A tryptophan in a strand, flanked by valine and leucine and followed by a loop containing glycine and proline, marks this site on the 4,5-dioxygenase from Bacterioplanes sanyensis. The binder is a nanobody. All structures are models, and calculation alone decides whether a substitution strengthens binding, weakens it or leaves it unchanged.

Target sequence: MIREDFHAHVYFDLEAIDTARQVNQQAIEQLACARISTLREREVGPHTKPMFEVVFATENREHVVQWLEQNRQGLSVLVHPVTDDDYLAHTDGAVWLGQPLALKLETLR

Starting nanobody, the first running best: EVQLVESGGGLVQAGGSLRLSCVASGIGASLANMAWYRQPPGNERDWVATINTLLTTYADSVKGRFTVSRDNAKNTLYLQMNSLEPEDTATYYCWDVTREIWGQGTLVTVSS

Predicted structure:
């Protein structure tokens, strides 16, 4: 069982869905320490672009983040902790790999 | 509140170098999560680089030529630009990612 301590969201535009599929498949094959979702091809929750989700435990954070930086192929990634305060987790508690994207923060209040 | 002021822009020949500064001031100012953007004349703002507590990332068009650094003691973010090309001509902005605050911008013109 993989503890849900962190989420990473890998965002893509629909025009780049083939890149996202490739990154998603590589993550499934190479990140045994993480749970990898399927692609969500529309906006969900606070997310303003299609994305897939990477779930991992704290002890694996450095490895997962390094892997994502090396393999995201230019896609933006949000890494945030899973805590009782979702708003804080997605703002002060979060880091971006690549270009930061807008979030629908009002959905987290 | 927090203010960001860019400086160091100017006219430079292609192949040249320039170092931009972004000074953060005000209560709660922090350089922990920052980005550089640029807006070429008549175009939209383009992402250049992001720096946070884990790593620095760059747009493909500037990798190997631009370097971001910061001096937390001076609350100053830097953008070192080398091997400048005419397509690097733009107004450069720093951006506080967490607070969603833009600086006023500094113009860089690269002549051929």
């Amino acid at each position: 069982m993989i503890r849900e301590d962190f989420h990473a969201h890998v965002y893509f535009d629909l025009e780049a869905i083939d890149t996202a599929r490739q990154v998603n498949q590589q993550a499934i094959e190479q990140l045994a320490c993480a749970r990898i979702s399927t692609l969500r091809e529309r906006e969900v929750g606070p997310h303003t672009k299609p994305m897939f989700e990477v779930v991992f435990a704290t002890e694996n954070r450095e490895h997962v983040v390094q892997w994502l930086e090396q393999n995201r192929q230019g896609l933006s990634v949000l890494v945030h902790p899973v805590t009782d305060d979702d708003y804080l987790a997605h703002t002060d508690g979060a880091v971006w790999l690549g270009q930061p994207l807008a979030l629908k923060l009002e959905t987290l209040r | 509140e927090v203010q960001l002021v860019e400086s160091g822009g100017g006219l430079v020949q292609a192949g040249g170098s320039l170092r931009l500064s972004c000074v953060a001031s005000g209560i709660g100012a922090s350089l922990a999560n920052m980005a550089w953007y640029r807006q070429p004349p008549g175009n939209e703002r383009d992402w250049v680089a992001t720096i946070n507590t884990l790593l620095t990332t760059y747009a493909d068009s500037v990798k190997g030529r631009f370097t971001v650094s910061r001096d937390n003691a001076k609350n100053t973010l830097y953008l070192q630009m080398n091997s400048l090309e005419p397509e690097d001509t733009a107004t450069y902005y720093c951006w506080d990612v967490t607070r969603e605050i833009w600086g006023q911008g500094t113009l860089v013109t690269v002549s051929s």

Residues are numbered sequentially along each chain, not by an antibody scheme. Substitutions are always in the binder.

What does T57->N do in CDR2, where the threonine rests against target G98 and hydrogen-bonds to its backbone?

Result: The substitution is predicted to be deleterious, and the starting design stays. N57 keeps the G98 contacts and adds a hydrogen bond to target E69, so the contacts do not explain the loss.

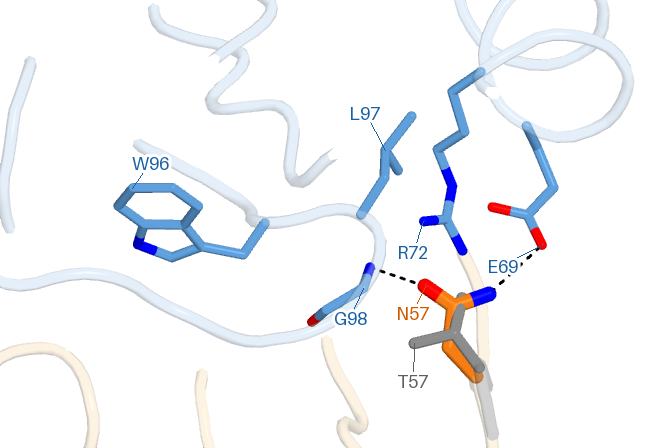
T57->N near target E69, R72 and G98, with the old side chain gray, the new one orange and the target's residues blue. The close-ups each come from a single predicted structure, whose polar contacts are dashed; the text counts only contacts that most of the models share.

How does N33->Q/L55->P fare? In CDR1, N33 only grazes target A94 and V95, while L55 in CDR2 lies against target E69 and L97.

Result: A predicted gain makes this the running best. Q33 hydrogen-bonds to the backbone of target A94 and W96 and contacts V95. P55 only brushes target L97, which binder L54 now meets. Glutamine's extra methylene plausibly brings its amide within reach of the backbone, though either substitution could be responsible.

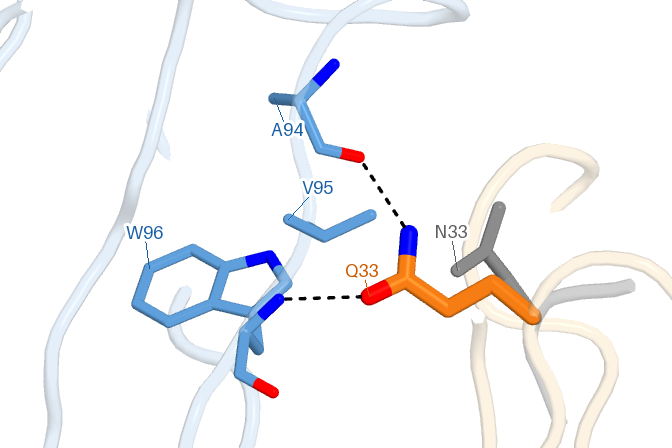
N33->Q beside target A94, V95 and W96.

What happens with N52->V/T57->L in CDR2? N52 touches target V95 and hydrogen-bonds to the W96 backbone; T57 touches target L97 and bonds to the G98 backbone.

Result: The pair is strongly disfavored by the calculation and is dropped. No reliable binding pose emerges. Neither new side chain can form hydrogen bonds, which may leave the target's backbone without partners.

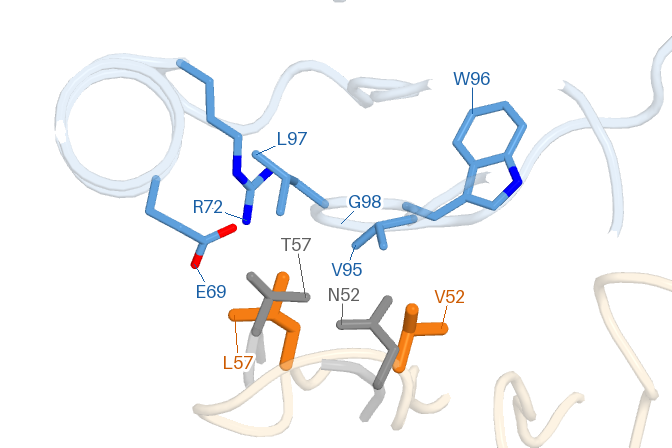
N52->V/T57->L near target V95, W96, L97 and G98.

What about N52->T/L54->R? N52 bonds to the target's W96 backbone, and L54, also in CDR2, covers a hydrophobic patch of target V65, V95 and L97.

Result: The change is predicted to be neutral, and the running best stands. T52 touches target V95 but lacks the backbone bond. R54 still contacts target V65 and L97 and forms salt bridges with E62 and E69, although it sits near the like charge of R61. The new attractions may roughly offset that repulsion and the lost bond.

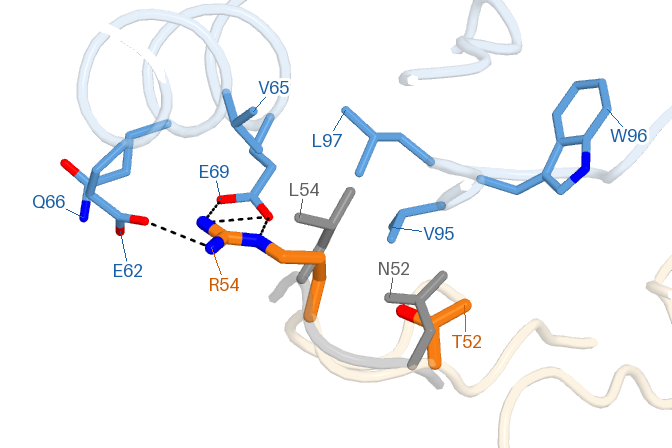
N52->T/L54->R among target E62, V65, E69, V95, W96 and L97.

What follows from V97->I in CDR3, where the valine sits against target P100?

Result: The calculation gives a large predicted loss, so valine stays. I97 still meets target P100, but binder Q33 trades its backbone bond to target W96 for one to T91. The added methyl group may disturb a close fit that also positions Q33.

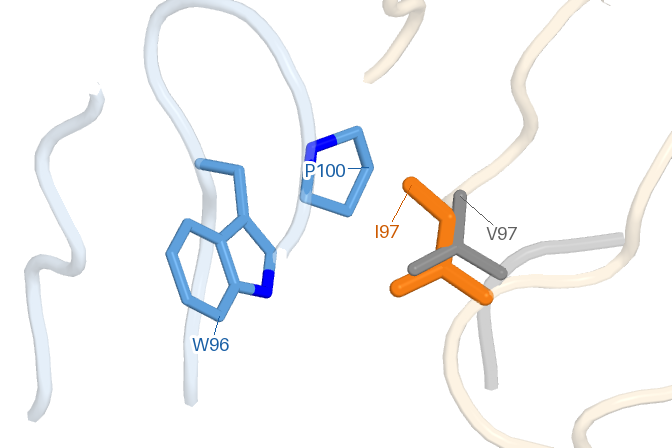
V97->I beside target W96 and P100.

How does N52->V/T57->A turn out, given that the old residues hydrogen-bond to the backbone of target W96 and G98, respectively?

Result: It is computed to be highly unfavorable and is discarded, with no dependable model of the complex. A small residue at 57 does no better than leucine did, which suggests that bulk there is not the whole problem. The shared V52, or the loss of both polar groups, could be the cause.

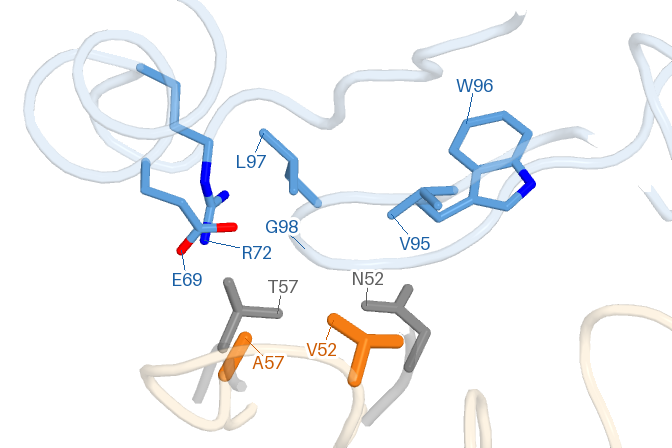
N52->V/T57->A near target V95, W96, L97 and G98.

What does T50->F/T53->E bring to CDR2? T50 hydrogen-bonds to the target's G98 backbone, and T53 lightly touches target R61 and V95.

Result: The pair is predicted to be deleterious and is not kept. F50 lies against target W96 and P100 without the G98 bond, and E53 finds no steady partner. Binder Y37 and W95 gain contacts with target P100, but binder W47 loses target G98, and Q33 and N52 lose target V95. The large ring may shift its neighbors, although its effect cannot be separated from the glutamate's.

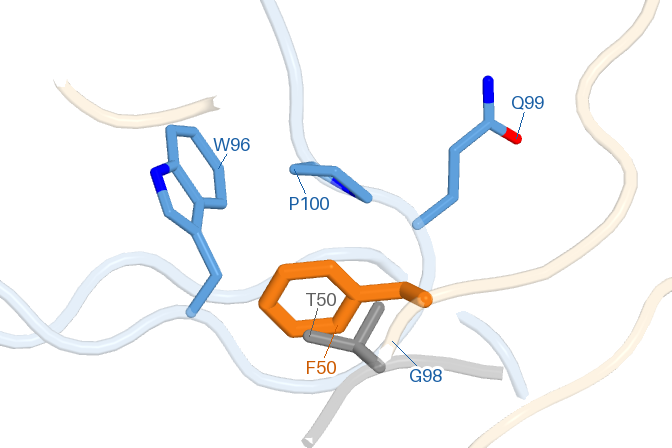
T50->F beside target W96, G98, Q99 and P100.

What comes of T53->R/P55->E? Both CDR2 residues make only glancing contact, T53 with target R61 and V95, and P55 with target L97.

Result: The calculation strongly disfavors it, leaving the running best unchanged. R53 reaches target V95 and E55 meets L97, while binder L54 loses its L97 contact. Placing charges against hydrophobic side chains without a salt bridge is probably costly, and removing proline may also loosen the loop.

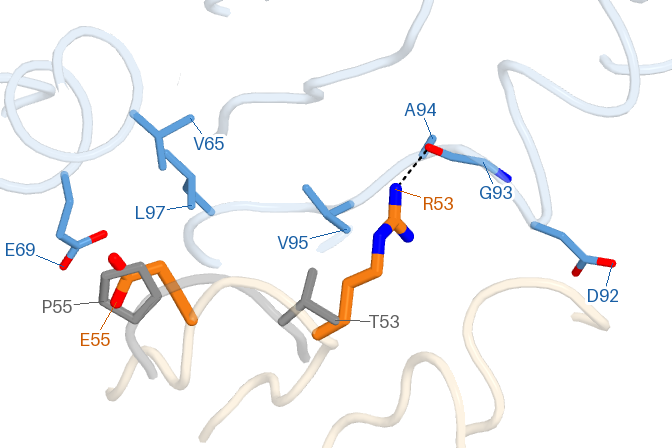
T53->R/P55->E near target V65, E69, V95 and L97.

What is the effect of Q33->V/V97->I? Q33 bonds to the backbone of target A94 and W96 and touches V95, while binder V97 contacts target P100.

Result: This is a predicted loss, and neither substitution is retained. I97 meets target W96 and P100, but V33 merely skims T91, A94 and W96. The pose shifts, and binder L54 loses target V65 and V95. Valine cannot replace glutamine's hydrogen bonds, though the contacts leave it unclear why the pair suffers less than V97->I alone.

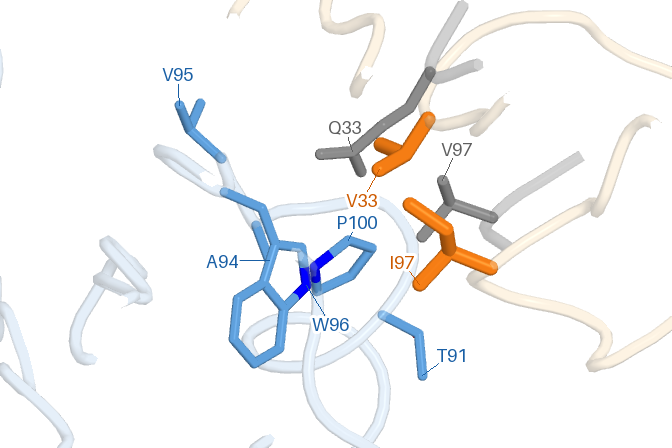
Q33->V/V97->I near target T91, A94, V95, W96 and P100.

Where does T50->P/L54->I lead? T50 bonds to the target's G98 backbone, and L54 lies over target V65, V95 and L97.

Result: A large loss is predicted, with no trustworthy pose, and the pair is set aside. Proline lacks a backbone NH and may distort the binder's strand, while isoleucine's branch near the backbone may fit the patch poorly. Either could account for the result.

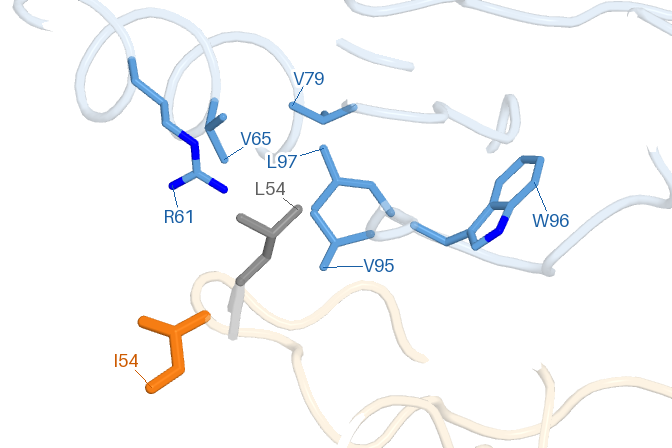
L54->I laid onto the earlier design's pose, near target V65, V95 and L97.

How does V97->T fare, replacing the CDR3 valine that contacts target P100 with a polar residue of similar shape?

Result: It is computed to be very unfavorable, so valine remains. T97 still touches target P100, but binder Q33 again loses its bond to the W96 backbone. Together with the isoleucine result, this suggests that the position needs both valine's size and its nonpolar surface.

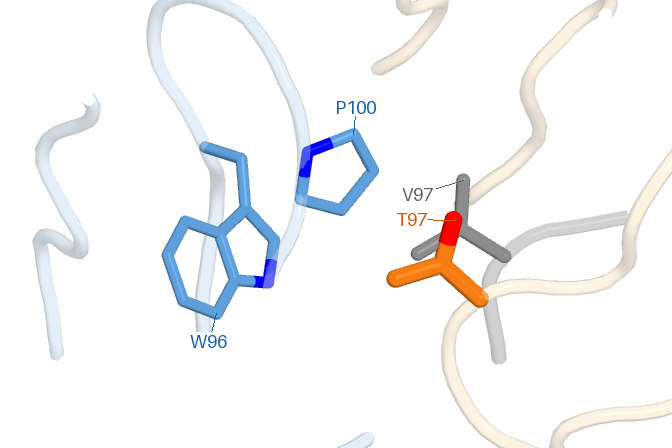
V97->T beside target W96 and P100.

What does N52->S/L54->V do? N52 contacts target V95 and bonds to the W96 backbone, and L54 spans target V65, V95 and L97.

Result: The pair is disfavored by the calculation and is not carried forward. S52 makes only faint contact with target V95 and W96. V54 keeps target V65 and L97 but loses V95, while binder P55 picks up target E69. The shorter side chains probably fall short of the strand.

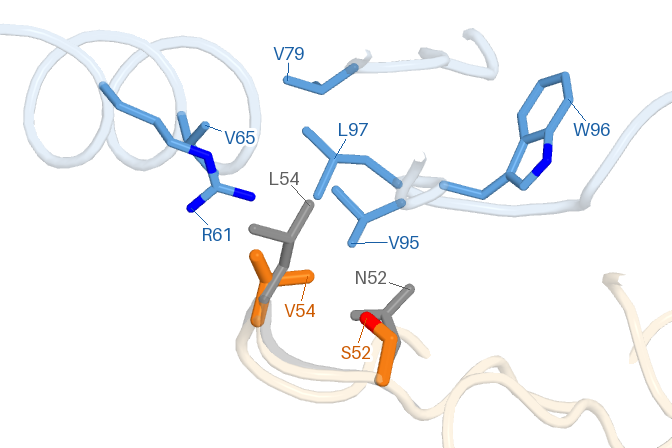
N52->S/L54->V near target V65, V95, W96 and L97.

And N52->L/L54->Y, at the same backbone-bonding asparagine and the same leucine over the target's hydrophobic patch?

Result: This is predicted to be strongly deleterious and is dropped; the complex cannot be modelled with confidence. Leucine offers the target's W96 backbone no hydrogen bond, and tyrosine may crowd the patch. Every variant with a purely nonpolar residue at 52 has fared badly, although each carried a second substitution.

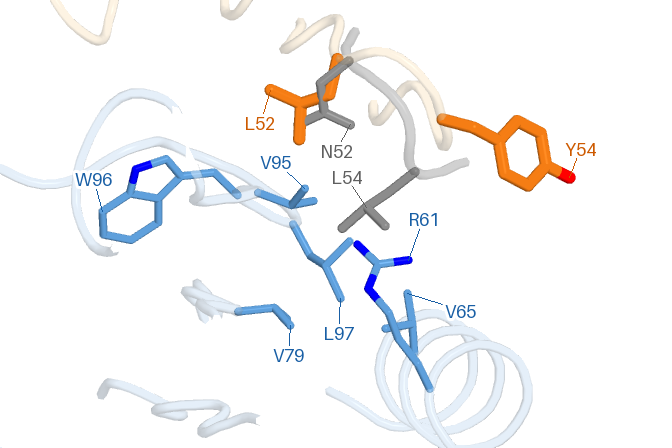
N52->L/L54->Y near target V65, V95, W96 and L97.

What happens with T57->N/T98->S? T57 touches target L97 and bonds to the G98 backbone, while T98 in CDR3 now only grazes target T91 and D92.

Result: The pair is predicted to be beneficial and becomes the running best. N57 rests on target G98 and keeps the backbone bond. S98 settles against target T91, hydrogen-bonding to its backbone and to D92. Binder A35, Y37 and T50 gain contacts with target P100, while N52 loses V95. Shedding a methyl group may let the hydroxyl at 98 approach its partners. T57->N alone was disfavored, which points toward serine, but that was in the starting design, so the credit remains uncertain.

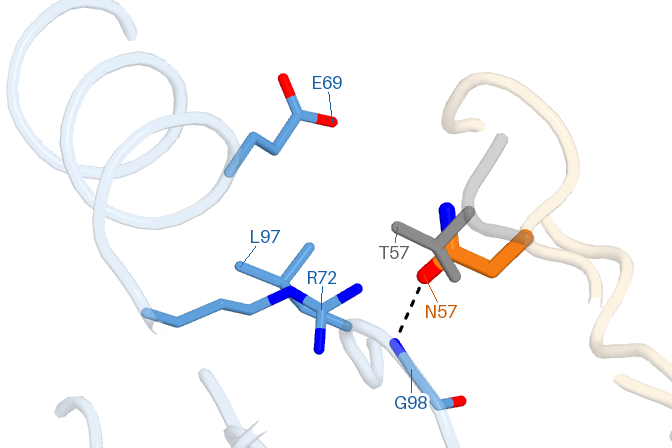
T57->N near target E69, R72, L97 and G98.

What follows from R99->P in CDR3, where the arginine forms a salt bridge with target D92?

Result: The predicted loss is large, no credible pose is found, and arginine stays. Proline removes the charge pair and restricts the backbone next to binder S98, and either effect could undo this part of the interface.

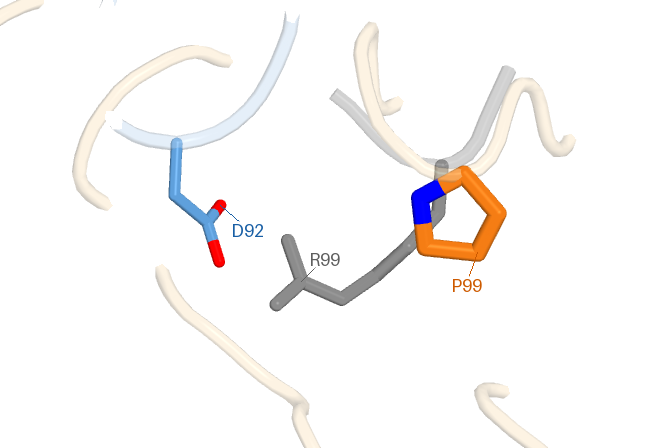
R99->P laid onto the earlier design's pose, beside target D92.

How does T50->L turn out? This CDR2 threonine bonds to the target's G98 backbone and now also touches target P100.

Result: The substitution is favored by the calculation and joins the running best. L50 gives up the hydrogen bond but fits against target W96 and P100, and framework residue W47 gains contact with P100. Burying these rings apparently outweighs the lost bond. Phenylalanine reached the same residues in a disfavored pair, so leucine's smaller, more flexible shape may matter.

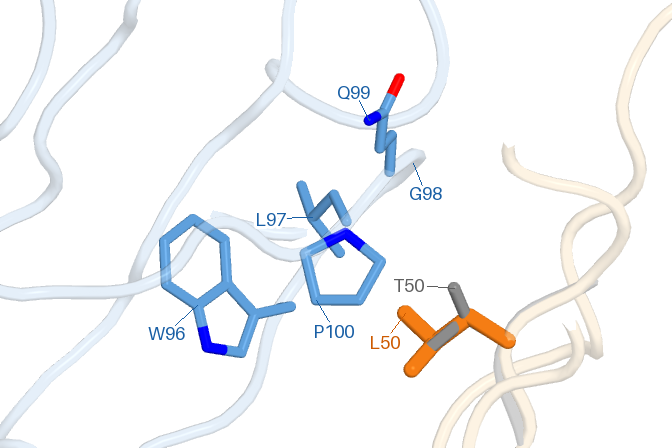
T50->L beside target W96, G98 and P100.

What comes of L50->F/N57->P? L50 lies against target W96 and P100, while N57 contacts target G98 and, in this design, hydrogen-bonds to both its backbone and R72.

Result: The pair is computed to be highly unfavorable, yields no reliable pose and is discarded. Proline cannot make the asparagine's hydrogen bonds, and phenylalanine may overfill the space by target P100. Their contributions cannot be separated.

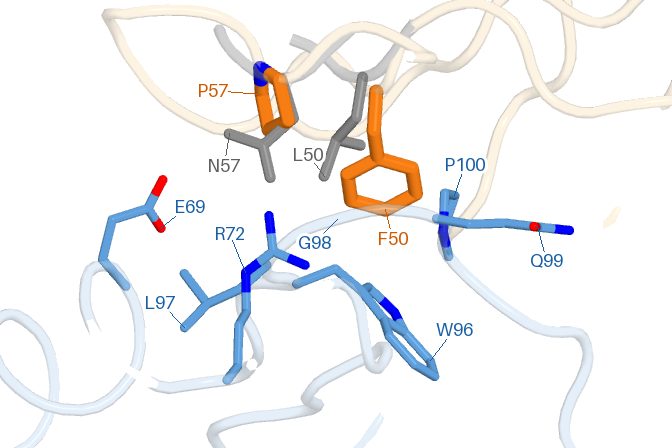
L50->F/N57->P laid onto the earlier design's pose, near target R72, W96, G98 and P100.

Which design is best overall? It is the one carrying N33->Q/T50->L/L55->P/T57->N/T98->S, with a confidently modelled interface and a large predicted gain over the start.

Final sequence: EVQLVESGGGLVQAGGSLRLSCVASGIGASLAQMAWYRQPPGNERDWVALINTLPTNYADSVKGRFTVSRDNAKNTLYLQMNSLEPEDTATYYCWDVSREIWGQGTLVTVSS

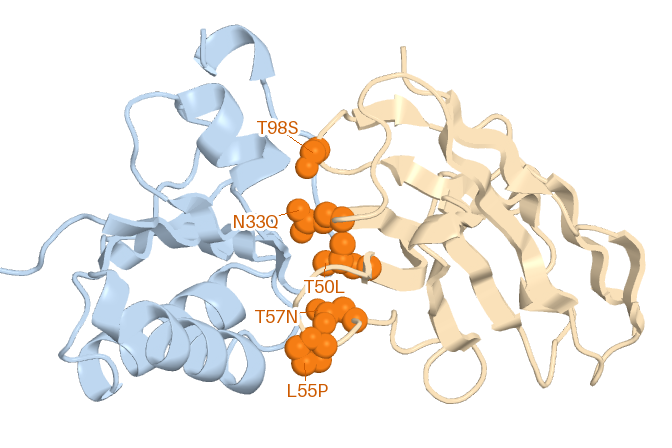
The whole final complex, with the target pale blue, the binder pale orange and the side chains that differ from the start as orange spheres.

What does this target want from a binder? The predictions favor polar side chains that pair with its exposed backbone: binder Q33 with target A94 and W96, N52 with W96, N57 with G98 (and the R72 side chain), and Y37 with P100. They also favor closely fitted nonpolar cover, with binder L50 against target W96 and P100, binder W47, W95 and V97 around P100, and L54 over target V65 and V95. Arginine at 54 is tolerated alongside T52. At target T91 and D92, the preferred design offers the small hydroxyl of S98 and the positive charge of R99, while binder E100 extends the interface to target A102, L103 and L105.

The calculations disfavor isoleucine or threonine at binder position 97 and proline at 99. On the less certain evidence of paired substitutions, they also argue against purely nonpolar residues at 33, 52 and 57, phenylalanine or proline at 50, valine, isoleucine or tyrosine at 54, and charges at 53 and 55.